# Shaping a nanobody against a DUF1488 family protein

The nanobody covers a patch of helices and a connecting loop, where oily, polar and charged side chains mingle, on a DUF1488 family protein from Noviherbaspirillum. All structures and binding outcomes here are computed, and none has been measured.

Target sequence: MGKIVLEPGLTEQGVRFSVEVDAVERECLILKSALAHLCKLQGFTMDFMNTYRACEARIHSVARRLAAAGNQDTPLVLSTACFN

Starting nanobody: QVQLAESGGGLVQAGGSLRLSCAASGRTSSLVTMGWFRQAPGKERDFVAGILLKYGPTYYADSVKGRFTITRDNYKNTLYLQMDSLKPEDTAVYYCKGIYIREDNGELSLVWGQGTLVTVSS

Co-folded model of the target and the binder:
Amino acid sequence: MGKIVLEPGLTEQGVRFSVEVDAVERECLILKSALAHLCKLQGFTMDFMNTYRACEARIHSVARRLAAAGNQDTPLVLSTACFN
Amino acid sequence: QVQLAESGGGLVQAGGSLRLSCAASGRTSSLVTMGWFRQAPGKERDFVAGILLKYGPTYYADSVKGRFTITRDNYKNTLYLQMDSLKPEDTAVYYCKGIYIREDNGELSLVWGQGTLVTVSS
């Protein structure tokens, strides 16, 4: 198998996931602090994975924009500052 | 972008049942989460029940678990709250809330309905 499909997964630091940018898969990490920030909009408590799932489209959009702006870190880290 | 309208509130005796409806209109495909909140006189608006629309997980405040059920009819873009075994302490204005992705900037935003009054008499 030449392809690996990464499912989003919880780690000690946050949720690890991937996005495709210009036919290249980029490994990303959204920090627990950023997920907690996003969770406040929901108005009720969700675990980190369900917060990621609720906000997945927004999180992916931010990751793609960071990658397009030239961020080459591995993993591409999304902090609370990315979500204002 | 998204509008919400609640209905189904009214007066009911303790132990009775009601079903609330929240009709969503506009850019409903942009909704990611919906839920019910309630506000009793003199109190803050408290969470009752919520649902992640794409994935389906539901969430309940401890005070309503086992008595209330949140469901959604995707064809009608309508959220329901089935309330059974009602108690006088469930008396409140019930609000529907939605979280959606704005088309213009991709940000998450919230929307509230106008509320529907539920009165549970002893």

Numbering is sequential along each chain, not by antibody convention. Residues belong to the binder unless marked as the target's. Each trial alters the reference, the best design so far.

## Trial 1

Problem: CDR2's Leu52 rests against target Met46, Asn50 and Ala54. If Leu52Val were the only change, would binding remain the same?

Solution: No, it is predicted to increase, and this becomes the reference. Val52 keeps only target Ala54, which Val32 now also meets. A compact, beta-branched side chain may fit better here.

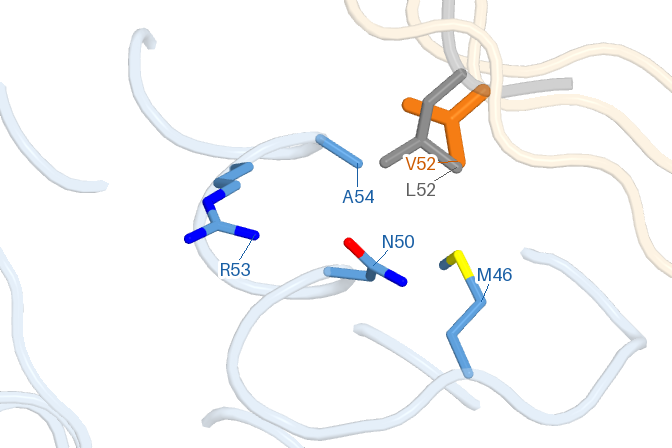
Leu52Val (old side chain gray, new orange) beside target Met46, Asn50 and Ala54 (blue). These views use one predicted model apiece and draw its polar contacts as dashes; some don't hold up in repeat predictions, and the text doesn't count them.

## Trial 2

Problem: In CDR3, Ile99 lies against target Leu41 and Gln42, while Asn105 grazes target Arg58. Is Ile99Ala/Asn105Tyr a gain or a loss?

Solution: A large predicted loss. Ala99 scarcely reaches target Gln42, Tyr105 stays peripheral, and Leu108 leaves target Cys55 and Arg58. Alanine may be too small to support this hydrophobic cluster.

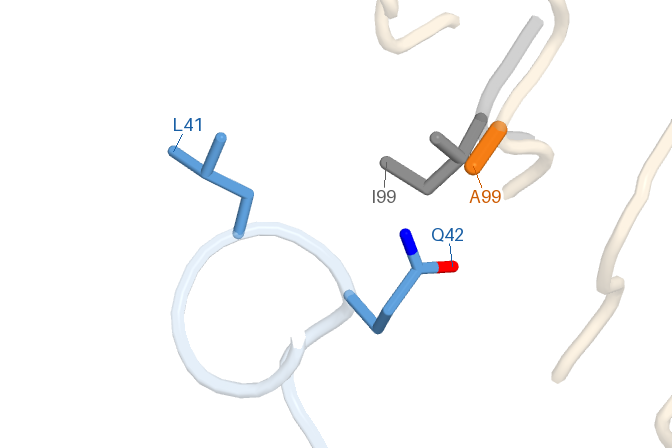
Ile99Ala beside target Leu41 and Gln42.

## Trial 3

Problem: CDR2's Tyr55 contacts target Arg53 and hydrogen-bonds to target Glu56; the backbone of CDR3's Gly106 bonds to target Arg58. Does Tyr55Phe/Gly106Met make a better binder?

Solution: Yes, by prediction, and both replacements are kept. Phe55 lies against target Asn50 and Arg53, Met106 reaches target Ala57 and Ser61, and Lys54 gains a salt bridge to target Glu56. Either replacement could be responsible.

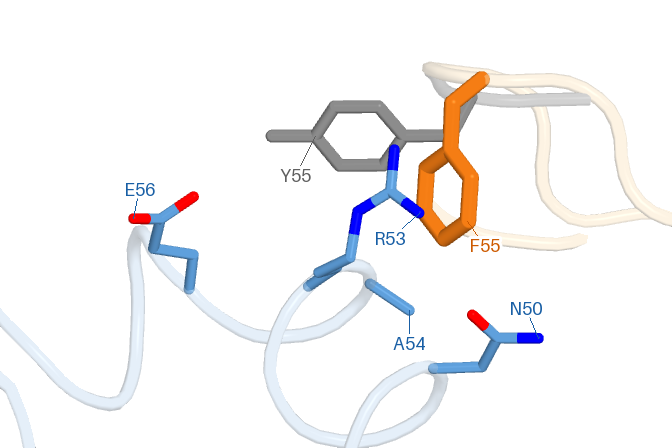
Tyr55Phe near target Asn50, Arg53 and Glu56.

## Trial 4

Problem: CDR1's Met34 brushes target Phe44. CDR2's Tyr59 meets target Phe44 and Met46 and hydrogen-bonds to target Asn50. CDR3's Lys97 bonds to the backbone of target Leu41 and Gln42. How does Met34Tyr/Tyr59Leu/Lys97Leu alter recognition?

Solution: Predicted recognition worsens sharply, and no reliable complex emerges. Leucine side chains cannot supply those hydrogen bonds, which may contribute.

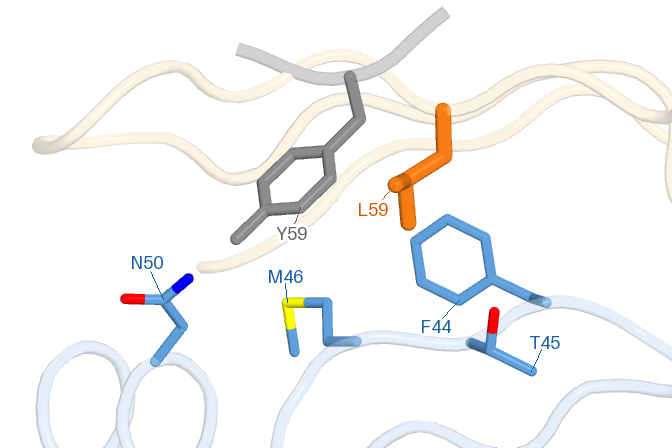
Tyr59Leu near target Phe44, Met46 and Asn50.

## Trial 5

Problem: Phe55 touches target Asn50 and Arg53, Lys97 holds the target backbone, and CDR3's Glu107 leans on target Arg58. Would binding stay the same with Phe55Thr/Lys97Arg/Glu107Val?

Solution: No, it is expected to fall steeply. Arg97 preserves the backbone bonds, but Thr55 cedes target Asn50 to Pro57, and Val107 and Leu108 slip from target Arg58. Thinner packing is a plausible cause.

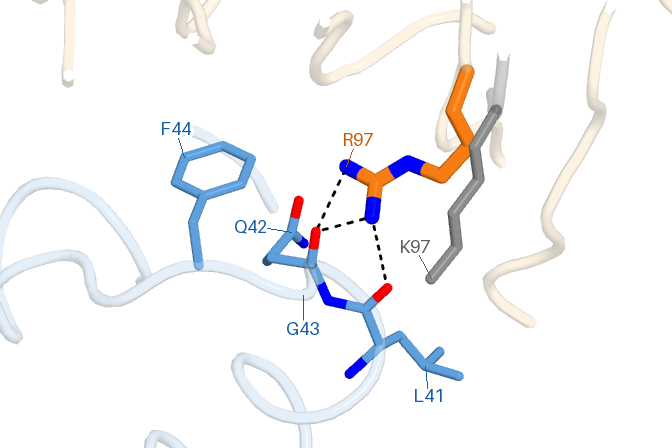
Lys97Arg beside target Leu41 and Gln42.

## Trial 6

Problem: Phe55 covers target Asn50 and Arg53; Asn105 skims target Arg58 and Arg65. Would you call Phe55Val/Asn105Asp a gain or a loss?

Solution: A predicted loss. Val55 retains only target Arg53, and Asp105 remains marginal. A salt bridge gained between Glu107 and target Arg58 apparently cannot offset the missing ring.

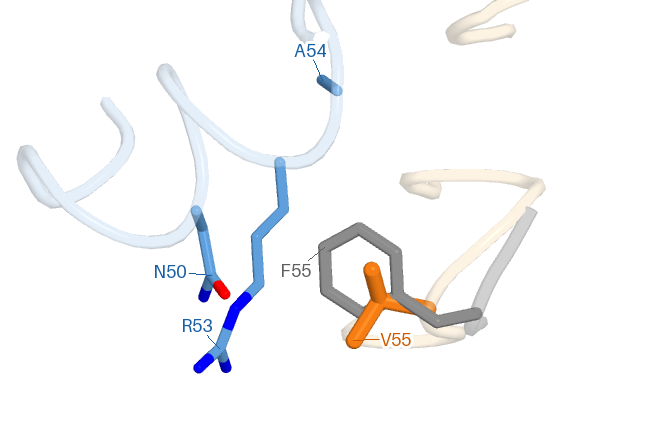
Phe55Val near target Asn50 and Arg53.

## Trial 7

Problem: Phe55 meets target Asn50 and Arg53, Ile99 target Leu41 and Gln42, and Glu107 target Arg58. Does Phe55Tyr/Ile99Val/Glu107Ala improve the binder?

Solution: No, it is modelled as worse. Val99 keeps both partners, but Tyr55 loses target Asn50 and Ala107 hardly reaches target Arg58. Either loss could matter.

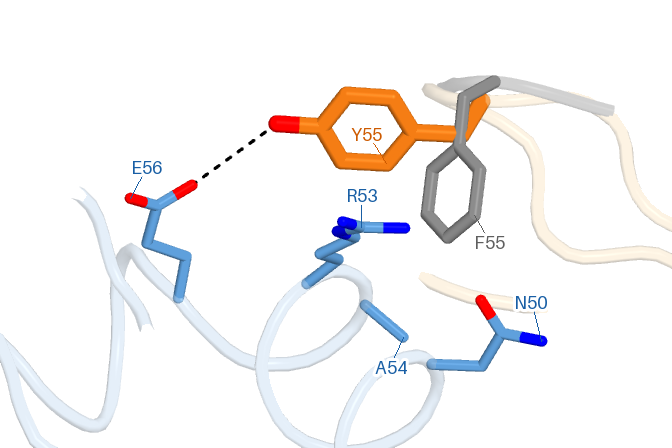
Phe55Tyr near target Asn50, Arg53 and Glu56.

## Trial 8

Problem: CDR1's Val32 sits on target Ala54, and CDR2's Pro57 brushes target Asn50. How does Val32Leu/Pro57Thr affect recognition?

Solution: Computed recognition worsens greatly. Both new residues make only glancing contact, Phe55 leaves target Asn50, and Lys54 loses its salt bridge. Leucine may fit poorly, or proline may have held CDR2 in shape.

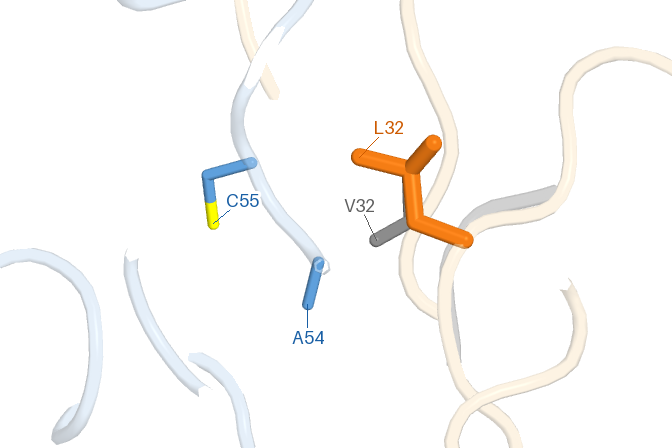
Val32Leu beside target Ala54 and Cys55.

## Trial 9

Problem: CDR2's Gly50 grazes target Phe44, while Phe55 rests on target Asn50 and Arg53. Would Gly50Lys/Phe55Ile leave binding unchanged?

Solution: No, predicted binding drops sharply, with no dependable placement on the target. A long, charged lysine may find no room where glycine sat, and the ring is gone too.

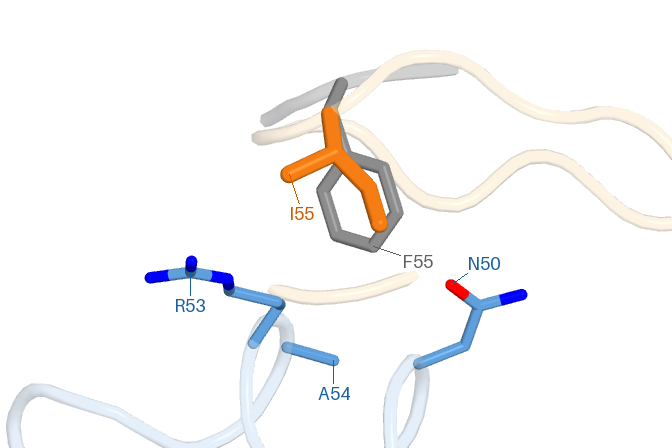
Phe55Ile near target Asn50 and Arg53.

## Trial 10

Problem: Val52 contacts target Ala54. Is Val52Ile a gain or a loss?

Solution: Seemingly neither; the prediction is a wash, so Val52 stays. Ile52 touches target Met46, Asn50 and Ala54, as the less favored leucine did. Contacts alone therefore do not explain the preference; beta-branching, shared by valine and isoleucine, might.

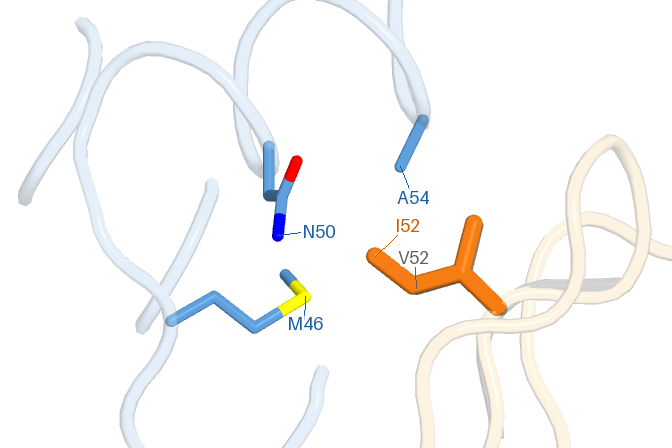
Val52Ile beside target Met46, Asn50 and Ala54.

## Trial 11

Problem: In CDR3, Ile99 meets target Leu41 and Gln42, Ile101 skims target Ala57 and Arg58, and Leu110 brushes target Leu41. Does Ile99Val/Ile101Leu/Leu110Ile make a better binder?

Solution: Yes, as modelled, and all three enter the reference. Val99 keeps both partners, Leu101 settles against target Arg58, and Ile110 against target Leu41. Reshaping these oily side chains probably tightens the fit, though none can be credited alone.

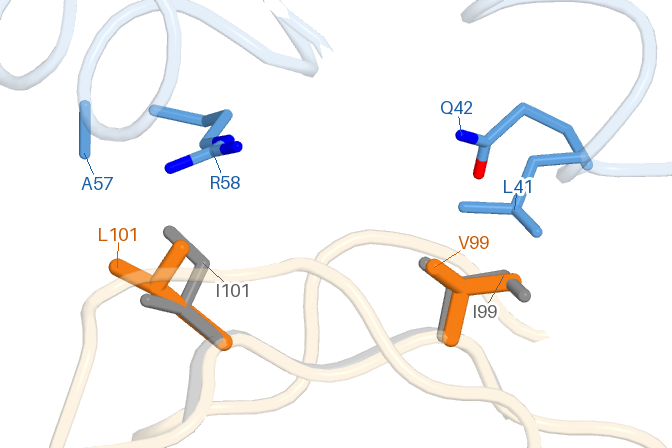
Ile99Val and Ile101Leu near target Leu41, Gln42 and Arg58.

## Trial 12

Problem: Tyr59 hydrogen-bonds to target Asn50, Lys97 bonds to the target backbone, and Asn105 grazes target Arg58. What does Tyr59Phe/Lys97Tyr/Asn105Ser do to recognition?

Solution: It is predicted to worsen greatly, leaving no trustworthy bound arrangement. Removing the hydroxyl of Tyr59 and the amine of Lys97 may cost important polar anchors.

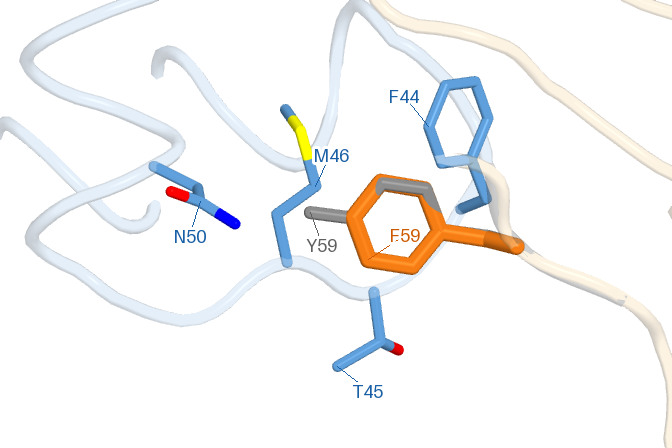
Tyr59Phe, laid onto the earlier design's pose, near target Phe44, Met46 and Asn50.

## Trial 13

Problem: Tyr59 lies against target Phe44 and Met46 and bonds to target Asn50. With Tyr59Trp alone, would binding remain the same?

Solution: No, a large decrease is predicted. Trp59 keeps the hydrophobic partners but bonds to the backbone of target Thr45 instead. Contacts shift elsewhere, with Val32 leaving target Ala54 and Phe55 leaving target Asn50. The larger ring seems to displace the binder.

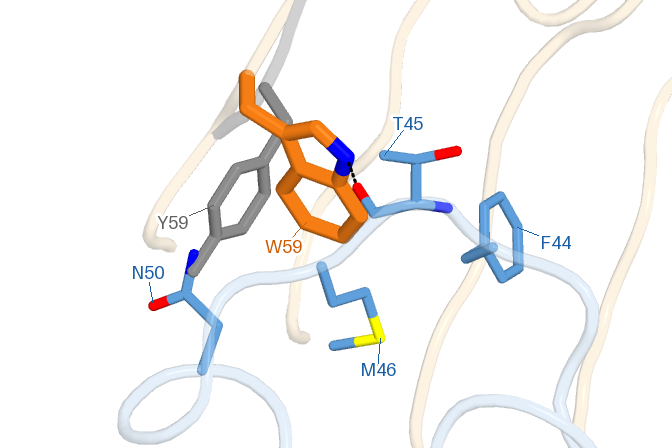
Tyr59Trp, with the old binder laid onto the new pose, near target Phe44, Thr45 and Asn50.

## Trial 14

Problem: Pro57 skims target Asn50, Val99 meets target Leu41 and Gln42, and Ile110 shares target Leu41. Is Pro57Tyr/Val99Ile/Ile110Val a gain or a loss?

Solution: A heavy computed loss. Ile99 and Val110 keep those partners. Tyr57 reaches target Asn50 and Arg53, but Phe55 loses target Asn50 and Lys54 its salt bridge. The same losses accompany Pro57Thr, suggesting that proline organizes CDR2.

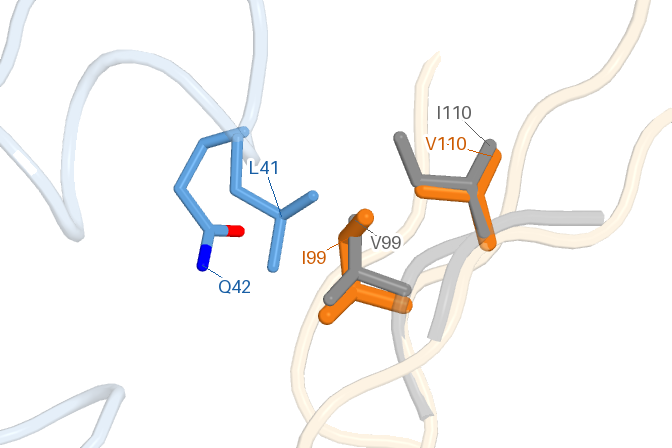
Val99Ile and Ile110Val beside target Leu41 and Gln42.

## Trial 15

Problem: Pro57 brushes target Asn50, Lys97 holds the target backbone, and Ile110 touches target Leu41. Does Pro57Ser/Lys97Leu/Ile110Glu improve the binder?

Solution: No, it is predicted to be far worse and cannot be placed reliably. Lost hydrogen bonds, a looser CDR2 and a charge beside oily target Leu41 could each contribute.

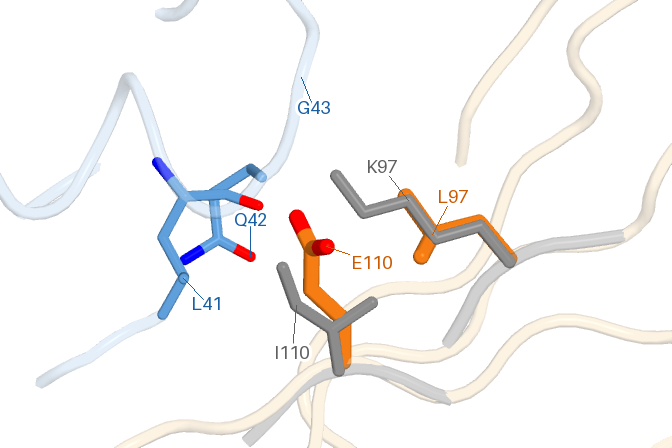
Lys97Leu and Ile110Glu, laid onto the earlier design's pose, near target Leu41 and Gln42.

## Trial 16

Problem: Phe55 rests on target Asn50 and Arg53. How does Phe55Val alone alter recognition?

Solution: Modelled recognition worsens. Val55 makes no lasting contact, and the bridge from Lys54 to target Glu56 disappears. Valine probably lacks the ring's reach.

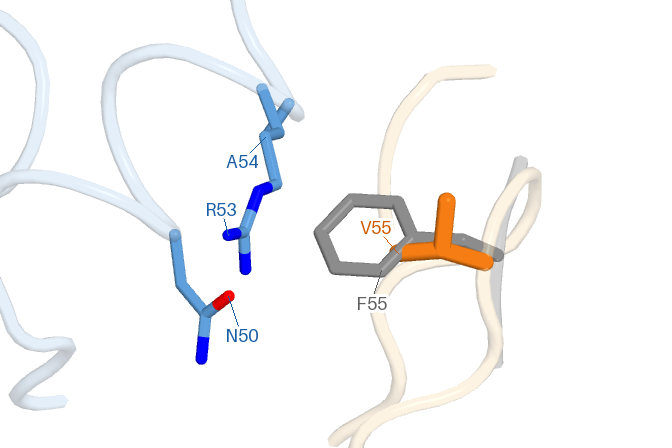
Phe55Val near target Asn50, Arg53 and Ala54.

## What does this target want?

The best design comes from trial 11 and carries Leu52Val/Tyr55Phe/Ile99Val/Ile101Leu/Gly106Met/Leu110Ile. It is predicted to bind far better than the start, with a confidently modelled interface.

Final sequence: QVQLAESGGGLVQAGGSLRLSCAASGRTSSLVTMGWFRQAPGKERDFVAGIVLKFGPTYYADSVKGRFTITRDNYKNTLYLQMDSLKPEDTAVYYCKGVYLREDNMELSIVWGQGTLVTVSS

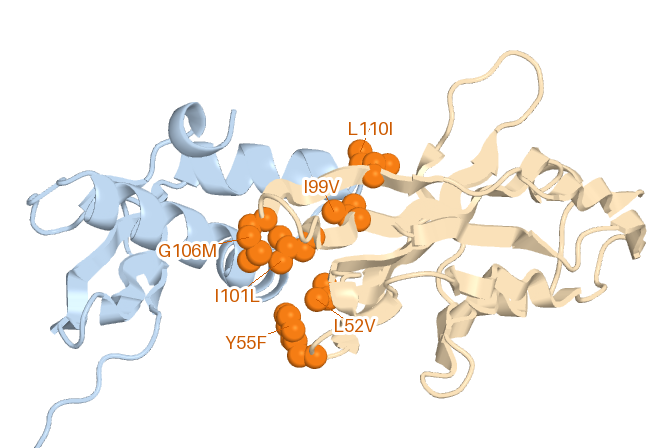
The final complex, target pale blue and binder pale orange, with changed side chains as orange spheres.

The predictions favor polar anchors surrounded by close packing. Tyr59 covers target Phe44 and Met46 while bonding to target Asn50. Position 97 appears to need a flexible donor, such as lysine, for the backbone of target Leu41 and Gln42. Thr33 and framework Phe37 and Phe47 also meet this stretch but are untested.

In CDR2, they favor valine or isoleucine at 52, phenylalanine at 55 and probably proline at 57, with Lys54 paired to target Glu56. In CDR3, they favor hydrophobic side chains at 99, 101, 106, 108 and 110, spanning target Leu41 to Ser61.

They disfavor tryptophan at 59 and valine at 55. Less certainly, since these come with other replacements, they also argue against leucine or tyrosine at 97, alanine at 99, a shortened Glu107, and charge at 50 or 110.